Student: The target is a cupin domain-containing protein from Mycobacteriaceae: MKDTIARTLHLATDDLPWVTTSPGFEMRVLHSRPEEGFTVSQIRAQPGVVHGWHRHSAPVFGYTTAGAWGHDENYEYRPGSYIFETPGVVHRFLNGPEVTEATFISYSDAEFINLETNEVTSRLTQAAMLDVYLCGCDDLGVPRPPVLT

The starting binder is an antibody Fv, numbered sequentially along each chain: VH: DVQLQESGPSLVKPSQTLSLTCSVTGDSITNGQWSWIRKFPGNRLEYMGFVDYDGDATYNPSLKSRISITRDTSKNQYYLDLNSVTTEDTATYYCANRNGNYWGQGTLVTVSA VL: DIVLTQSPATLSVTPGNSVSLSCRASQSVLSFVHWYQQKSHESPRLLIKYAWQLASGIPSRFSGSGSGTDFTLSINSVETEDFGMYFCQQRLELLYTFGGGTKLEIK

The predicted pose of the binder on its target:
């Protein structure tokens, strides 16, 4: 049952499980507000991990806490980097030689793009992301993980 | 250690409601998400729906007007009700957790006059 | 709806040989495919999670690969207990859909 009374919500993240979504790429969901349209997630990527070309139809905010990654091979985003992805920008995730951790606030689904055809090949919805996290946590023996809602 | 077992009638008449129970042992149903899946003659599987950690259900759109999935946490059971059945609803019905790693044995339900 | 097409419909194999089963999705499902085995008069058994992850208690002769639209389940050195039906399932979009199955039978 969602609490509509104004208050501060807190989630300690040190012991939260990480769910593998592809080789070398882990994620967890901290906060999911589907009716407000946003999800707060964290990622942890092993050296050299690449995620394919995608876009979001609404803003994405990001903050890097470990490692180095970027939208190209310069790996510009390092600990302390804040990023804002404008709606519609097409880019990819490239991780450098270290483990990267970052936090993202997303206001829309991710649309994966085939650059040759400029067609959306798949859509990762906020609901599907939460579903994968919940199911992955259950597989790790952590049912009902703490997600702010 | 988690086990699921379906129970309910094996024969239901057309236009009636098919009602099945899944009994869960080895863990509380509040610690999981729970599904109903059916297998038609000819080996076609259909995911019917599930109930989440809070007891809220999501249904296959093809069944949405006829299906209800509910649970009773005090009995550690969850239920399938499928209204207005026809012979096309004849299938083996399975309960399973949402991840698909625990399944009941399945129960054949035949719909015939 | 995302349609999964499995091929071949039936695969005859002599125990000890290796096989590969195909599952193709009508649109990209990323890596969100599970594989199940179902033997006669038994419930489905989860083999592979998310295209490549071996489920708990499943022998290492089973493996999975693929992403996007094309997925493969491989069985190295098929054993007599492996005969039965195999189903793929997509888990990207609710509600999850299943392929039509491949029957693995003794040659």

How does it sit?

Tutor: The complexes are modeled, and every outcome is predicted from them rather than measured. Heavy-chain Arg98 and Asn99 and light-chain Phe32, Lys49 and Tyr96 meet the target helix bearing Asp131, Val132, Cys135 and Asp139. Heavy-chain Tyr53 and Asp54 hold target Arg144 in a loop, while light-chain Ser28 and Leu30 lie against target strands.

Student: Does isoleucine in place of light-chain Leu92 improve recognition?

Tutor: Yes, predicted recognition improves greatly, and this mutant becomes the baseline. Both side chains at this CDR-L3 position only graze target Ser122, Arg123, Leu124 and Ala128, so the contacts don't explain the gain.

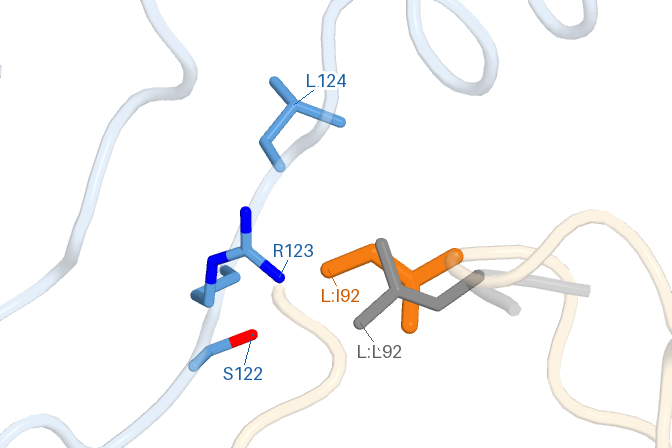
Isoleucine (orange) in place of light-chain Leu92 (gray), with target Ser122, Arg123 and Leu124 (blue). These views use one predicted model apiece and draw its polar contacts as dashes; the discussion ignores those that don't recur across predictions.

Student: What is the net effect of glycine in place of light-chain Phe32?

Tutor: A large loss in predicted binding. The CDR-L1 ring rests against target Leu124 and Val132, whereas the mutant cannot be placed reliably. Removing the side chain probably uncovers that hydrophobic patch.

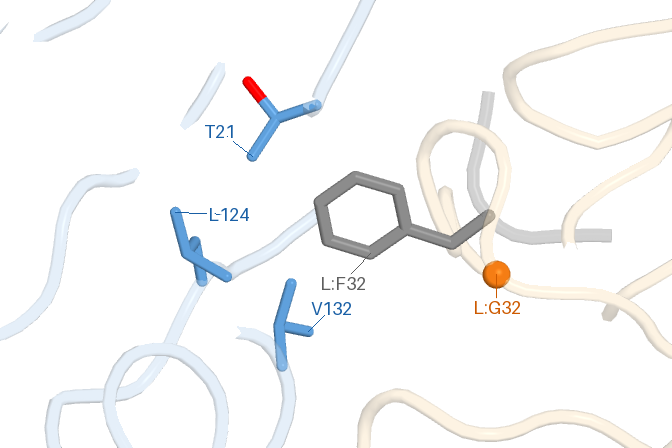
Glycine in place of light-chain Phe32, with target Thr21, Leu124 and Val132.

Student: With isoleucine in place of heavy-chain Asn99, is the complex more or less stable?

Tutor: Much less stable, as modeled. This CDR-H3 asparagine hydrogen-bonds to the target's Cys135 backbone, Asp138 and Asp139. The mutant's placement is uncertain, but a nonpolar side chain cannot make those bonds, which may explain the loss.

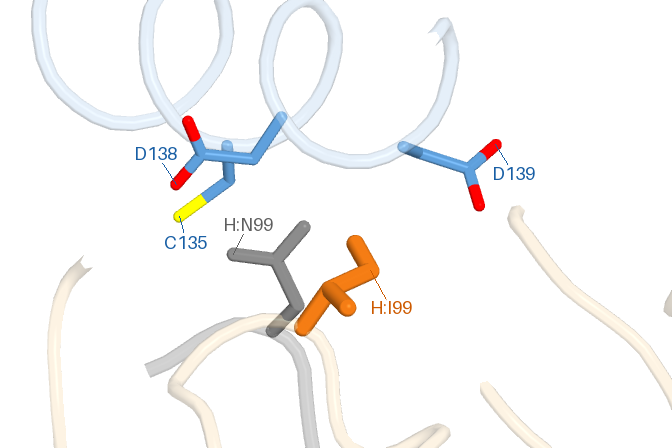
Isoleucine in place of heavy-chain Asn99, with target Cys135, Asp138 and Asp139.

Student: Is complex formation favoured or disfavoured by leucine in place of light-chain Val29?

Tutor: Favoured in the prediction, so it joins light-chain Ile92 in the baseline. Valine brushes target Ser122, and leucine makes no lasting target contact. It might help shape CDR-L1, but the contacts give no explanation.

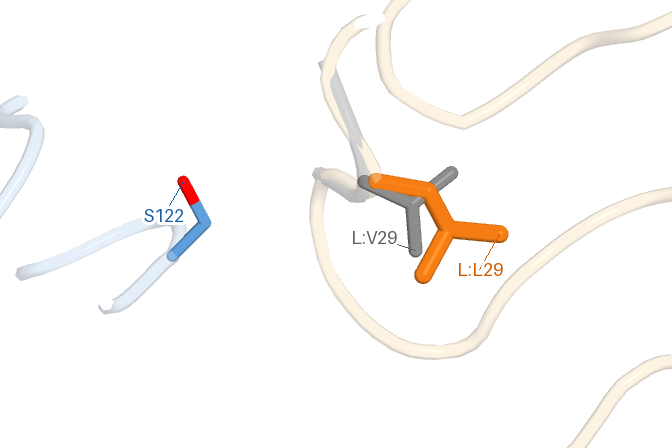
Leucine in place of light-chain Val29, with target Ser122.

Student: Does the mutant with serine in place of heavy-chain Asn99 bind less well than the baseline?

Tutor: No, it is expected to bind about as well, and asparagine stays. Serine keeps the bond to the target's Cys135 backbone and bonds to target Asp138 instead of Asp139. A small polar group apparently suffices.

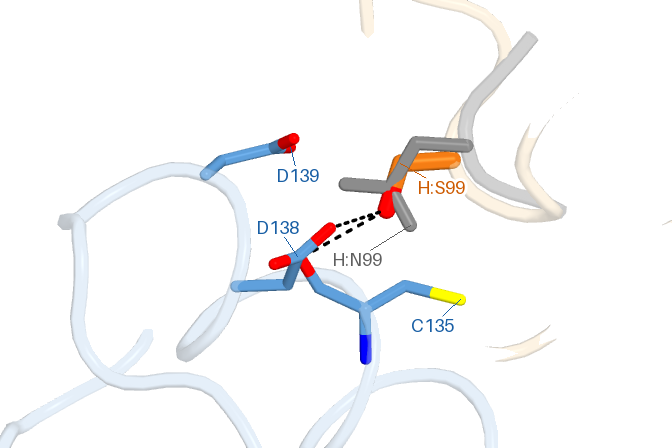
Serine in place of heavy-chain Asn99, with target Cys135, Asp138 and Asp139.

Student: Does arginine in place of heavy-chain Gln33 improve recognition?

Tutor: No, predicted recognition is essentially unaffected, so glutamine stays. From CDR-H1, it skims target Asp131, Leu134 and Cys135. Arginine packs against Leu134 and gives Asp131 a salt bridge and a hydrogen bond to its backbone. Perhaps this adds little because heavy-chain Arg98 already pairs with that charge.

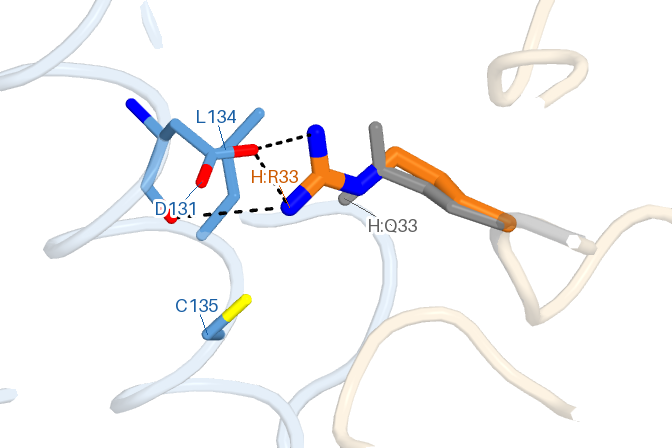
Arginine in place of heavy-chain Gln33, with target Asp131, Leu134 and Cys135.

Student: What is the net effect of arginine in place of heavy-chain Asn101?

Tutor: No net effect is predicted, and the baseline stands. Neither residue at this CDR-H3 position steadily touches the target. Nearby, heavy-chain Asn99 trades its bond to the target's Cys135 backbone for one to target Asp138.

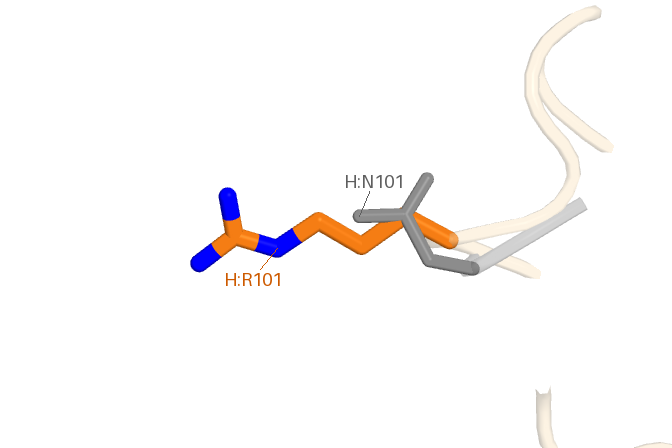
Arginine in place of heavy-chain Asn101, with no target residue close enough to show.

Student: Would leucine in place of light-chain Tyr96 make the complex more or less stable?

Tutor: Less stable, by prediction. This CDR-L3 tyrosine hydrogen-bonds to target Asp131. Leucine, shorter and nonpolar, makes no consistent contact, which probably accounts for the loss.

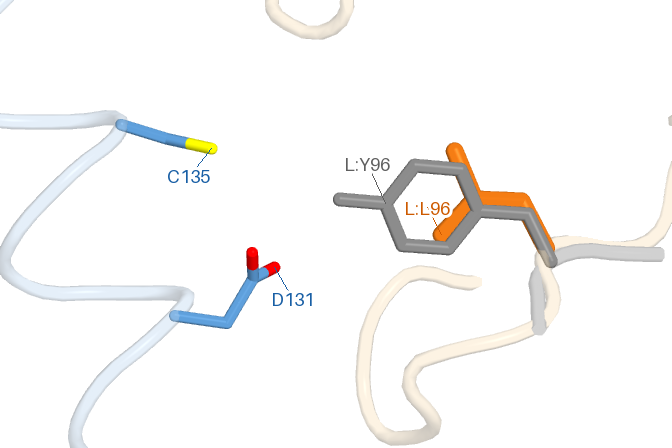
Leucine in place of light-chain Tyr96, with target Asp131 and Cys135.

Student: Does tryptophan in place of light-chain Leu94 favour or disfavour complex formation?

Tutor: It is predicted to disfavour it. Leucine in CDR-L3 nestles against target Ala127 and Asp131, and tryptophan loses that packing. Its rings may be too bulky to settle against the helix.

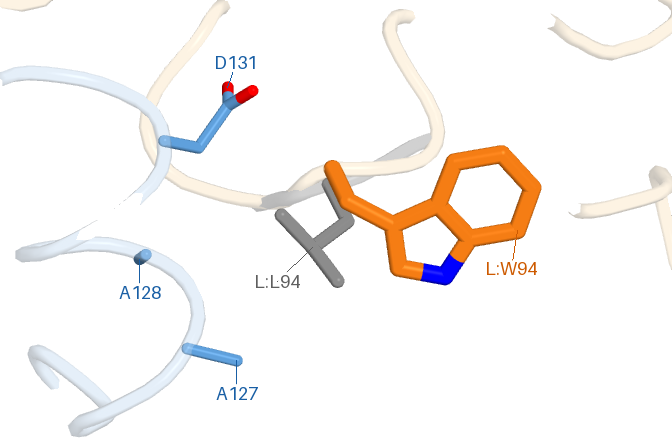
Tryptophan in place of light-chain Leu94, with target Ala127, Ala128 and Asp131.

Student: Does the mutant with serine in place of light-chain Leu95 bind less well?

Tutor: Yes, its computed binding is far weaker, although neither residue keeps contact with the target. Contacts shift elsewhere, including a heavy-chain Tyr53 hydrogen bond lost at target Arg144 and one gained at target Pro143. Leucine may support CDR-L3 or the pairing of the two chains.

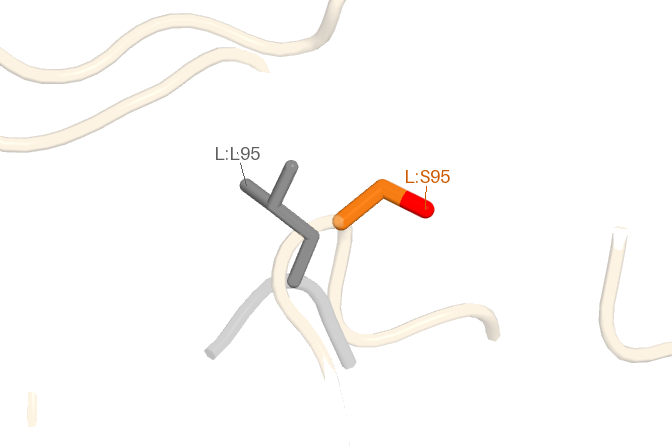
Serine in place of light-chain Leu95, with no target residue close enough to show.

Student: Does lysine in place of light-chain Tyr96 improve recognition?

Tutor: No, predicted recognition worsens. Lysine replaces the hydrogen bond to target Asp131 with a salt bridge, while among other shifts heavy-chain Asn99 bonds to target Asp138 instead of Asp139. Since leucine also loses here, tyrosine's ring and hydroxyl may matter together.

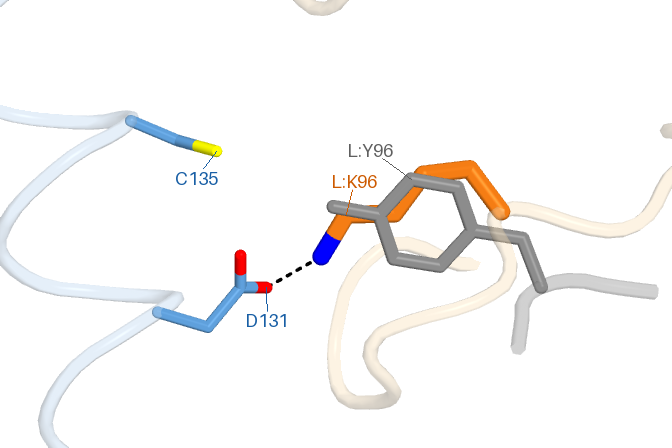
Lysine in place of light-chain Tyr96, with target Asp131 and Cys135.

Student: What is the net effect of glycine in place of light-chain Leu94?

Tutor: A net loss in modeled binding. Packing against target Ala127 and Asp131 dwindles to a glancing touch on Asp131. Together with the tryptophan result, this suggests that a medium-sized side chain fits best.

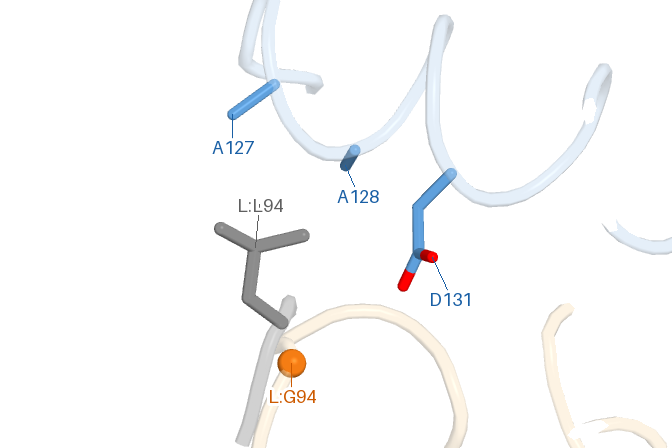
Glycine in place of light-chain Leu94, with target Ala127, Ala128 and Asp131.

Student: With phenylalanine in place of light-chain Ile92, is the complex more or less stable?

Tutor: About equally stable in the prediction, so isoleucine stays. The ring presses against target Ser122, Arg123 and Leu124, which isoleucine only grazes, yet the added contact brings no evident benefit.

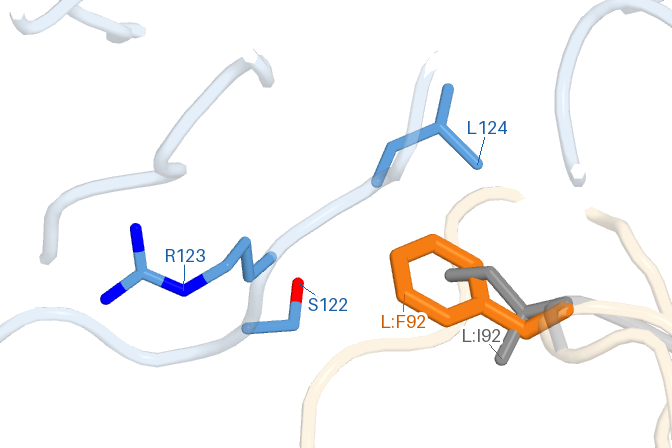
Phenylalanine in place of light-chain Ile92, with target Ser122, Arg123 and Leu124.

Student: Is complex formation favoured or disfavoured by tyrosine in place of heavy-chain Asn99?

Tutor: Disfavoured, as modeled. Tyrosine still lies against target Cys135 and bonds to target Asp139, but loses the bond to the Cys135 backbone. The heavy-chain Arg101 mutant loses that bond without net cost, so tyrosine's bulk may also matter.

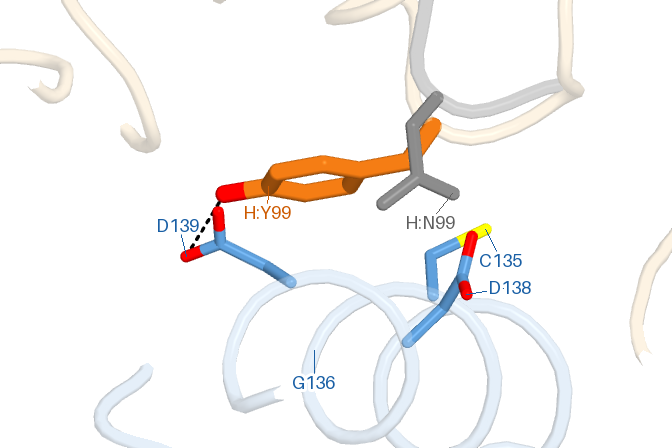
Tyrosine in place of heavy-chain Asn99, with target Cys135, Asp138 and Asp139.

Student: Which design is best overall?

Tutor: The one with light-chain Ile92 and Leu29, predicted to bind far better than the start: VH: DVQLQESGPSLVKPSQTLSLTCSVTGDSITNGQWSWIRKFPGNRLEYMGFVDYDGDATYNPSLKSRISITRDTSKNQYYLDLNSVTTEDTATYYCANRNGNYWGQGTLVTVSA VL: DIVLTQSPATLSVTPGNSVSLSCRASQSLLSFVHWYQQKSHESPRLLIKYAWQLASGIPSRFSGSGSGTDFTLSINSVETEDFGMYFCQQRIELLYTFGGGTKLEIK

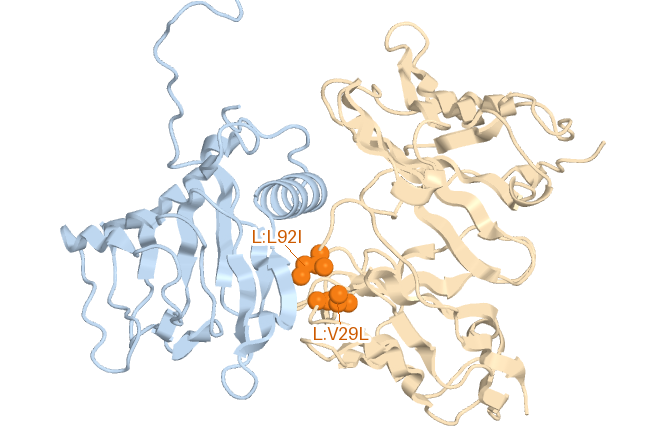
The final complex, with the target pale blue, the binder pale orange and the changed side chains as orange spheres.

Student: What does this target want from a binder?

Tutor: Along the target's acidic helix, the predictions favour a small hydrogen-bonding residue, asparagine or serine, at heavy-chain 99 and tyrosine at light-chain 96. They favour hydrophobic packing from light-chain Phe32 and Leu94. Salt bridges from heavy-chain Arg98, heavy-chain Asp54 and light-chain Lys49 to target Asp131, Arg144 and Asp139, respectively, persist in the final model, though no mutation tests them.

The predictions also favour light-chain Leu29, Leu95 and Ile92, despite little or no target contact, and phenylalanine serves about equally at 92. They argue against isoleucine or tyrosine at heavy-chain 99 and, in the light chain, against glycine at 32, glycine or tryptophan at 94, serine at 95, and leucine or lysine at 96. Extra positive charge beside target Asp131 brings no predicted gain.